# Designing a minibinder for a Dioscorea phytocyanin domain

The target was a phytocyanin domain-containing protein from Dioscorea.

Target sequence: MESHFSRVFFFLLTISFTIMVDSHHTEAIEYTVGDSDRWSTGINYLEWSQKYNFTVGDILVFKYVLSQHNVYQVTETTFRSCDMTSGIISIHLSGNDRIELKEPTKYWFICTTKGHCKGGMRFGITVAESNHGEEEAPPSDYTTSTSSGDSSQ

Starting binder: QQQDYYYYQNEDGYFYENQERQYEFGRQFYFVYQFYKQKYEKNGKDPKSEEFREELKEAFELIFKQYREAREHYKEMPELDLTADELIDYLQN

In silico complex, binder last:
């Protein structure tokens, strides 16, 4: 009686765990850079960038007036110097740029409009491995419960 | 030349601001060109190929769109009588 119930329960837990693991990494969090202030002058993007814990799969959204700004992904060196003669990784010019964070590494972004980069339209973030699936993945109890139920019979 | 706003011409600051905006668009075209050129060279691809030209034209059209948007807000900015092909030809020669 209990072993039949345990087998069905274990089977359902295995399916639920598999579905849960597969789905955690598919939910992207979209961050509008600057929140309601958008991508603009006069905003402290260092403070903004420290508000969130970015992970692989998250999306940065840059919203701005086309005639005023742009988005360059750059190296750390270019981020620090604001000198765009080298160190450009990607260029985004649409006014509503969506940039997926695909790698667990550091990213740096600037606006190249004269005076904007040195004036504070720049920031860096550190992107971690996706923690959503890993941290919410099974407590040892899942695995322990599963192993105990099966192995005793 | 005027790197920053031409501060000491307040009555004419409007004119010098439009020159500065045009200069910024010129810088944008140059950086985009250099980016794609370096991308092609790193990958052993020809930065004079049709593929390069088409990719560069797509990026330049976005900058032209930004310029036209700027003209809606700053009416004294002149029309940019320059095509992507003409600009690419200039940059490659």
């Amino acid at each position: 009686m209990e072993s039949h119930f345990s087998r069905v329960f274990f089977f359902l837990l295995t399916i639920s765990f598999t579905i849960m693991v597969d789905s955690h990494h598919t939910e992207a969090i979209e961050y509008t850079v600057g929140d309601s202030d958008r991508w603009s002058t006069g905003i402290n993007y260092l403070e903004w960038s420290q508000k969130y814990n970015f992970t692989v799969g998250d999306i940065l959204v840059f919203k701005y007036v086309l005639s005023q700004h742009n988005v360059y992904q750059v190296t750390e060196t270019t981020f620090r110097s604001c000198d765009m003669t080298s160190g450009i990784i990607s260029i985004h010019l649409s006014g509503n740029d969506r940039i997926e964070l695909k790698e667990p590494t550091k990213y740096w972004f600037i606006c190249t409009t004269k005076g904007h980069c040195k004036g504070g339209m720049r920031f860096g973030i550190t992107v971690a491995e996706s923690n959503h699936g890993e941290e919410e993945a099974p407590p040892s109890d899942y695995t322990t419960s599963t192993s105990s139920g099966d192995s005793s019979q | 030349q005027q790197q920053d706003y031409y501060y000491y011409q307040n009555e004419d600051g409007y004119f010098y601001e439009n020159q500065e905006r045009q200069y910024e668009f010129g810088r944008q075209f140059y950086f985009v060109y250099q980016f794609y050129k370096q991308k092609y060279e790193k990958n052993g691809k020809d930065p004079k190929s049709e593929e390069f030209r088409e990719e560069l034209k797509e990026a330049f059209e976005l900058i032209f769109k930004q310029y036209r948007e700027a003209r809606e807000h700053y009416k004294e900015m002149p029309e940019l009588d320059l095509t992507a092909d003409e600009l690419i030809d200039y940059l490659q020669n």

Nothing was measured in an assay; every structure and every effect on binding is a model's prediction.

## 1. Q2H and I63Y

This variant was expected to bind more weakly than the starting design, which remained the incumbent. Binder position 2 lay in a loop and position 63 in helix 2. Neither design could be placed reliably on the target, so contacts offered no explanation.

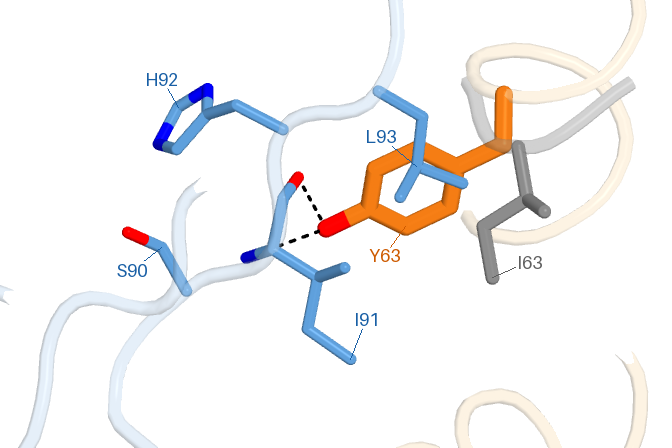
I63Y near target Ile91 and Leu93, with the old binder laid onto the new pose (old side chain gray, new orange, target residues blue). The close-ups each come from a single predicted structure, whose polar contacts are dashed; the discussion ignores those that don't recur across predictions.

## 2. E69A and H73E

Predicted binding was judged far better with these helix 2 replacements, and both were carried forward. The binder now had a defined pose: its Ala69 rested against target Leu66, and its Glu73 hydrogen-bonded to target Ser67 and Gln68. A small nonpolar group beside leucine and a carboxylate beside hydrogen-bond donors were both plausible matches, though neither could be credited alone.

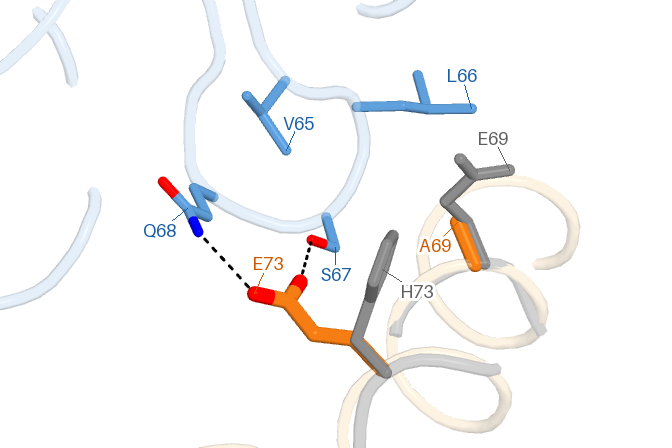
E69A and H73E beside target Leu66, Ser67 and Gln68.

## 3. Q66M

With Q66M, computed binding strength shrank sharply. In the incumbent, Gln66 of helix 2 lay against target Leu66 and hydrogen-bonded to the backbone of target Leu66, His69 and Leu93. Methionine lacks the amide that made those bonds, which probably explains why the variant had no reliable pose.

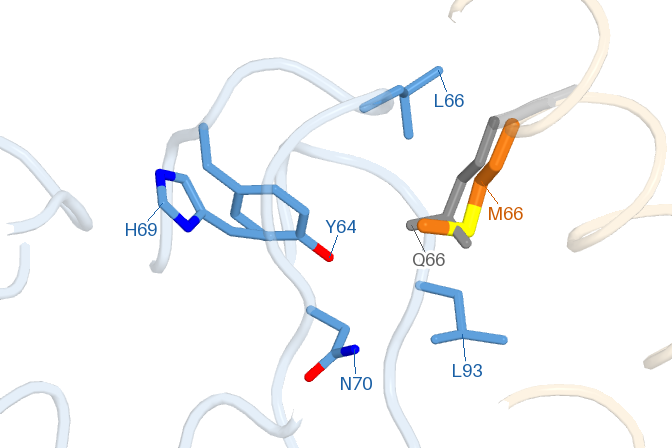
Q66M among target Leu66, His69 and Leu93.

## 4. E24I and F35M

Together, these helix 1 replacements were predicted to hinder binding severely. Binder Glu24 had touched target Lys114, while binder Phe35 had covered target Ile88 through Ile91. The variant could no longer be placed with confidence. Losing an acid near lysine, a flat ring against the isoleucines, or both may have been responsible.

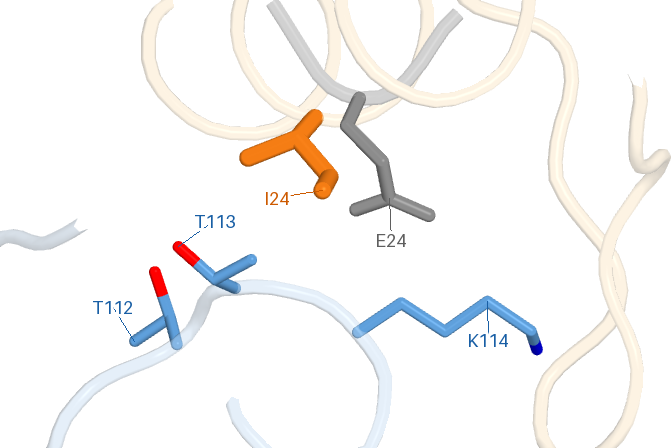
E24I near target Thr112, Thr113 and Lys114.

## 5. L62K

The L62K variant was expected to bind far more weakly than the incumbent. Binder Leu62, in helix 2, had made a hydrophobic contact with target Leu93. With lysine the pose became uncertain, presumably because a charge suited that nonpolar spot poorly.

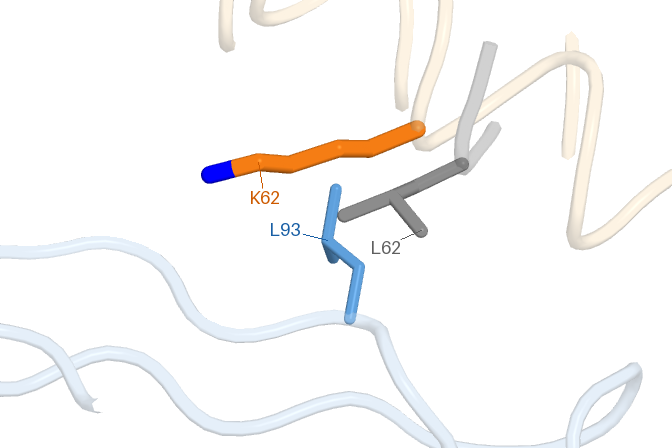
L62K beside target Leu93.

## 6. F31L and E73K

Against the incumbent, this pair's modelled binding was judged worse. In helix 1, binder Leu31 kept phenylalanine's contact with target Met84 and added target Tyr72. Binder Lys73 only grazed target Gln68, giving up glutamate's hydrogen bonds. Binder Gln66 also lost its bonds to the backbone of target Leu66 and His69, although binder Arg27 gained one to that of target Thr112. The charge reversal seemed the likelier cause, but this variant did not isolate it.

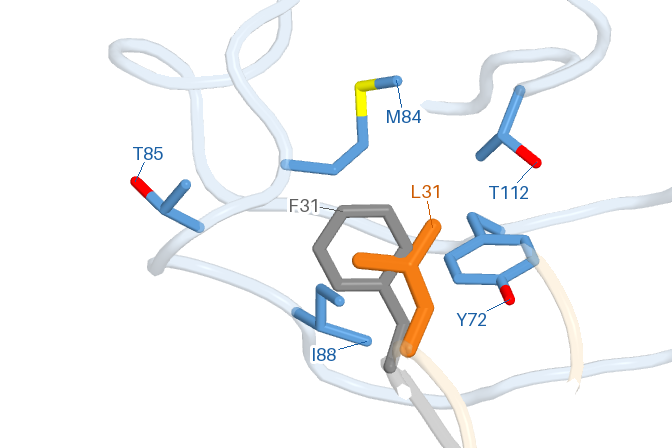
F31L near target Tyr72, Met84 and Thr112.

## 7. E54K and L91F

Predicted binding strength fell with this pair. Neither binder position 54 in helix 2 nor position 91 in helix 3 touched the target consistently, before or after, so the contacts left the decline unexplained.

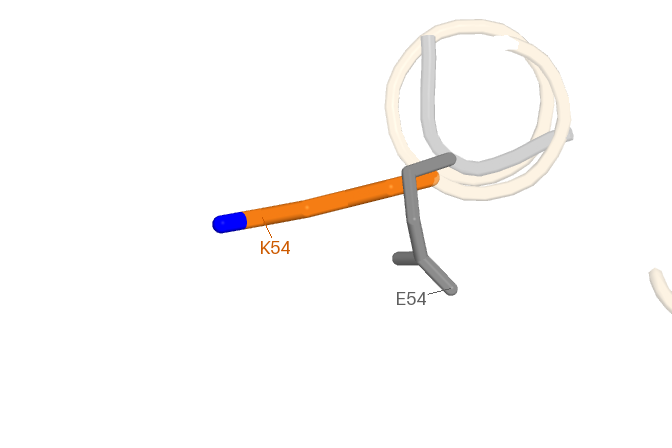
E54K, with no target residue close enough to draw.

## 8. I63F and E73Q

These helix 2 replacements greatly hindered modelled binding. Binder Ile63 had leaned on target Leu93, and binder Glu73 had bonded to target Ser67 and Gln68; afterwards no dependable pose emerged. The ring may have been too bulky, or the neutral amide a poorer hydrogen-bond acceptor than the carboxylate.

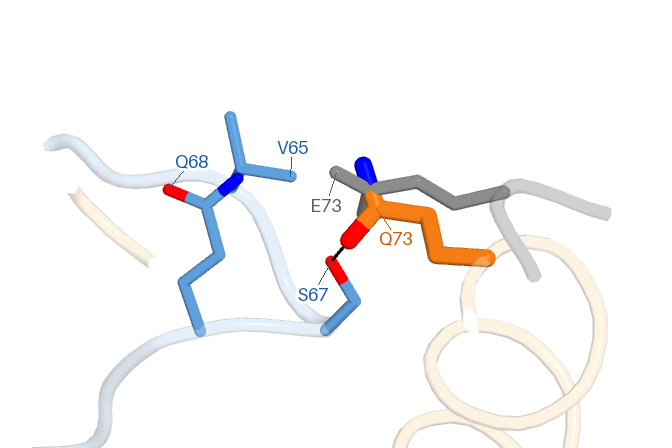
E73Q beside target Val65, Ser67 and Gln68.

## 9. A70H

The A70H variant was expected to show weaker binding than the incumbent. Binder Ala70, in helix 2, had only brushed target Ser67. Histidine made fuller contact, but hydrogen bonds disappeared between binder Gln66 and the target Leu66 backbone, and between binder Glu73 and target Gln68. The larger side chain may have displaced its neighbours.

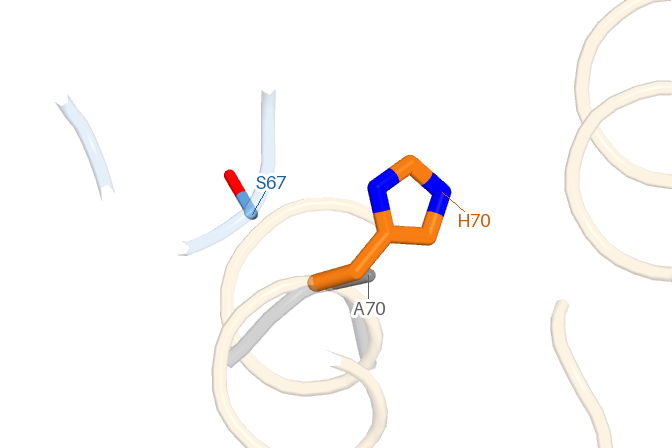
A70H beside target Ser67.

## 10. F31L

With F31L alone, predicted binding was judged better, and the variant became the incumbent. Binder Leu31 touched target Met84 as phenylalanine had. Binder Arg21 gained a hydrogen bond to the target Ser67 backbone, while binder Gln66 lost its bond to target Leu93. The smaller side chain perhaps let helix 1 settle more comfortably. The result also pointed to E73K as the liability in variant 6.

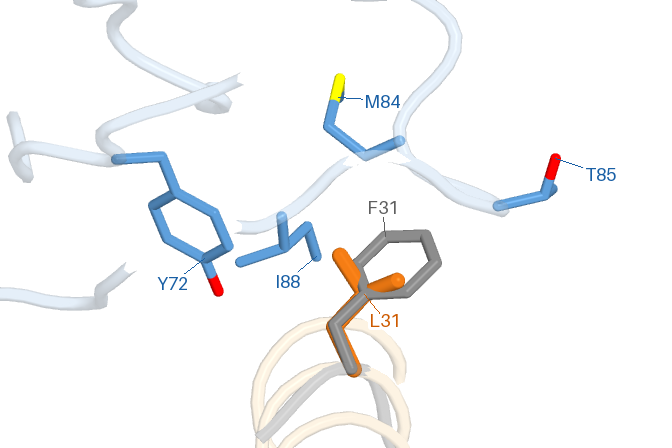
F31L near target Tyr72, Met84 and Ile88.

## 11. E54K

With E54K alone, computed binding strength persisted at about the same level, and the incumbent stayed. Binder position 54 still had no lasting target contact, though binder Gln28 lost its hydrogen bond to target Tyr72. This suggested that L91F, alone or in combination, had hurt variant 7.

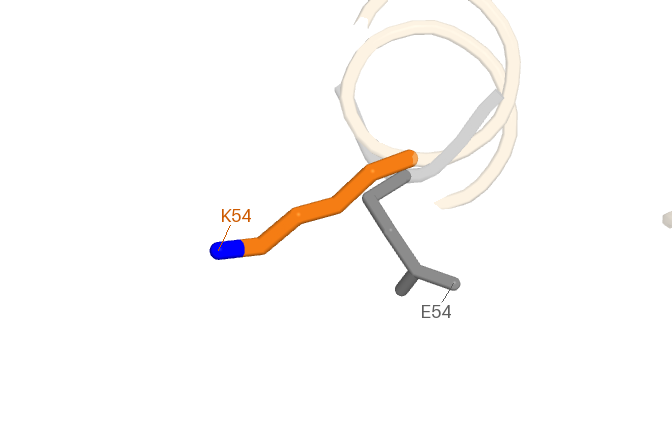
E54K on the binder, with no target residue in drawing range.

## 12. I63V

I63V was predicted to help binding and was carried forward. Binder Val63 only skimmed target Leu93, where isoleucine had made firmer contact. Meanwhile binder Leu31 reached target Tyr72, and binder Arg21 lost its bond to target Ser67. Less bulk may have improved the fit elsewhere, consistent with the setbacks for both paired variants that put an aromatic ring here.

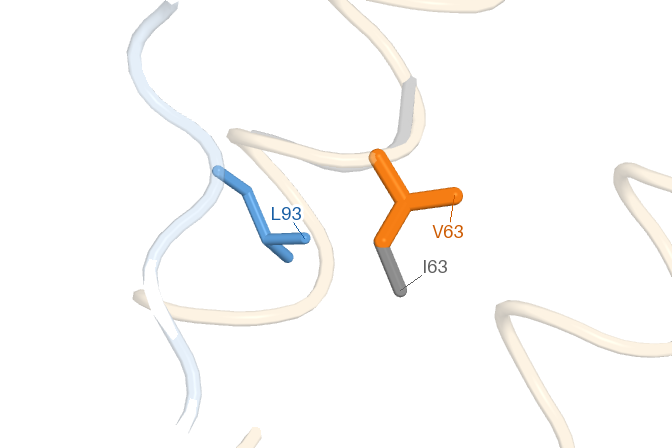
I63V beside target Leu93.

## 13. Q38K

The Q38K variant was expected to bind about as well as the incumbent and was not kept. In helix 1, binder Gln38 had scarcely reached target Thr85, whereas lysine hydrogen-bonded to its backbone. Such a bond may gain little when it merely replaces bonds to water.

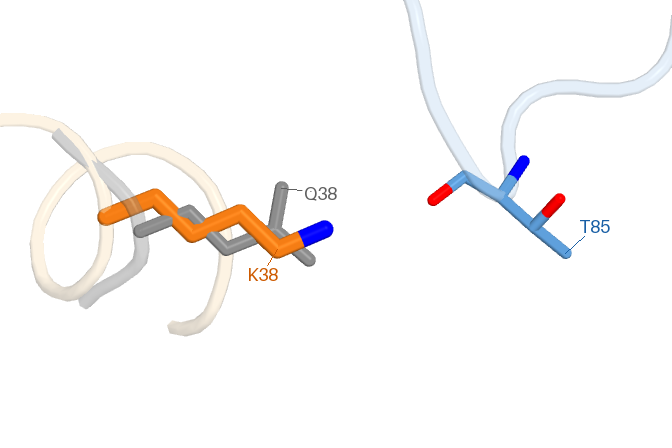
Q38K beside target Thr85.

## 14. Q66Y

Modelled binding for Q66Y was judged far worse than the incumbent's. Like glutamine, binder Tyr66 bonded to the backbone of target Leu66 and His69, and it extended its packing to target Ser67 and His69. However, binder Leu62 lost contact with target Leu93. The ring may have made room for itself at that contact's expense.

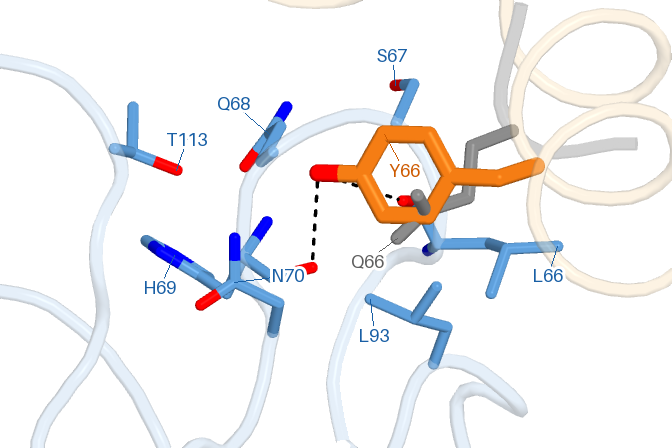
Q66Y among target Leu66, Ser67, His69 and Leu93.

## 15. L62I

With L62I, predicted binding strength dropped steeply. Binder Ile62 still lay against target Leu93, so the contacts did not explain the loss. Isoleucine branches closer to the backbone than leucine, and shape may have mattered here as well as hydrophobicity.

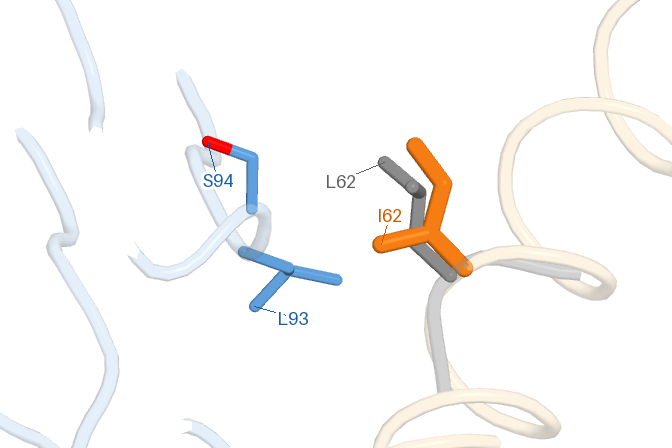
L62I near target Leu93 and Ser94.

## 16. K65H

K65H was roughly neutral for computed binding and was not adopted. At binder position 65 in helix 2, lysine and histidine both rested on target Leu66, suggesting that either supplied enough surface. Binder Glu20 lost its salt bridge to target Lys114 at little apparent cost.

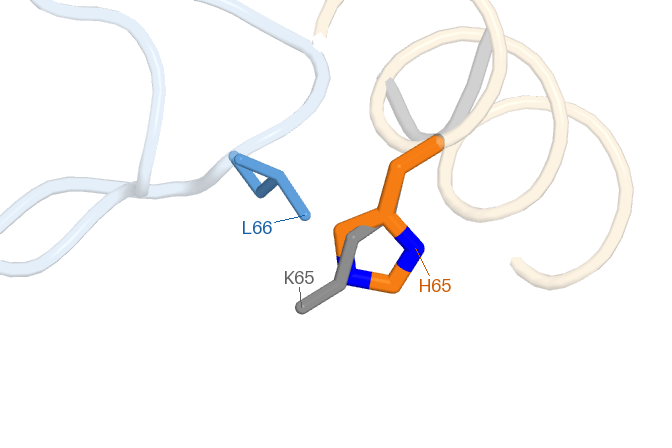
K65H beside target Leu66.

## 17. E20W and E73L

This variant was expected to bind far more weakly than the incumbent. In helix 1, binder Trp20 lay against target Lys114 in place of glutamate's salt bridge. Binder Leu73 only grazed target Val65 through Gln68, without glutamate's hydrogen bonds. Binder Gln66 traded its backbone bond with target Leu66 for one with target Leu93. Since variant 16 had tolerated losing the salt bridge, E73L was the stronger suspect, though it was not isolated.

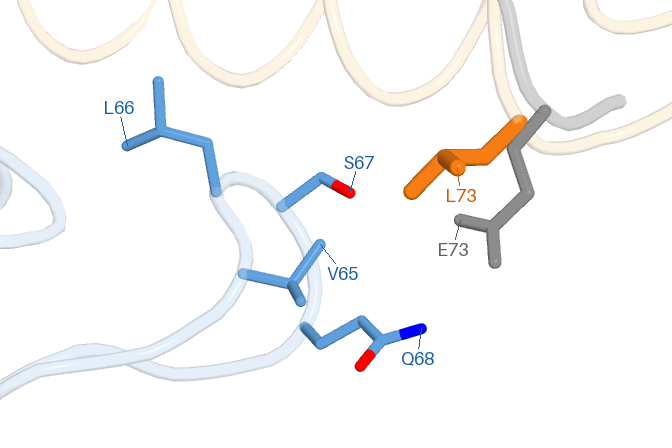
E73L beside target Val65, Leu66, Ser67 and Gln68.

## The final design

Variant 12 was the overall best, carrying F31L, I63V, E69A and H73E. Its interface was confidently modelled, and its predicted binding was far better than the starting design's.

Final binder: QQQDYYYYQNEDGYFYENQERQYEFGRQFYLVYQFYKQKYEKNGKDPKSEEFREELKEAFELVFKQYRAAREEYKEMPELDLTADELIDYLQN

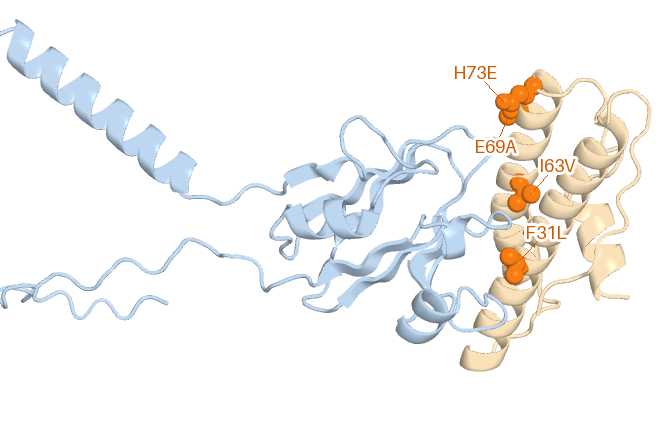
The final complex, with the target pale blue, the binder pale orange and side chains that differ from the start as orange spheres.

## What this target wants from a binder

On binder helix 2, the predictions favored polar side chains matched to the target's Leu66 to His69 loop: Gln66 to bond with its backbone, and Glu73 to bond with target Ser67 and Gln68. Around them, binder Ala69 and Lys65 (or histidine) covered target Leu66, while binder Leu62 met target Leu93. Small side chains were preferred at binder positions 63 and 70.

On helix 1, the favored design offered a largely nonpolar face. Binder Leu31 met target Tyr72 and Met84, binder Val32 met target Ile91, and binder Phe35 covered target Ile88, Ile89 and Ile91. Binder Gln28 bonded to target Tyr72, and binder Glu20 and Glu24 engaged target Lys114, although the Gln28 bond and Glu20 salt bridge each appeared dispensable.

The predictions argued against replacing binder Gln66 or Leu62, even the latter with its isomer, and against adding bulk at positions 63 and 70. Every variant that gave up Glu73 also fared worse, though each carried a second replacement. Overall, they favored side chains that fit around the existing hydrogen bonds over larger ones that merely touched more of the target.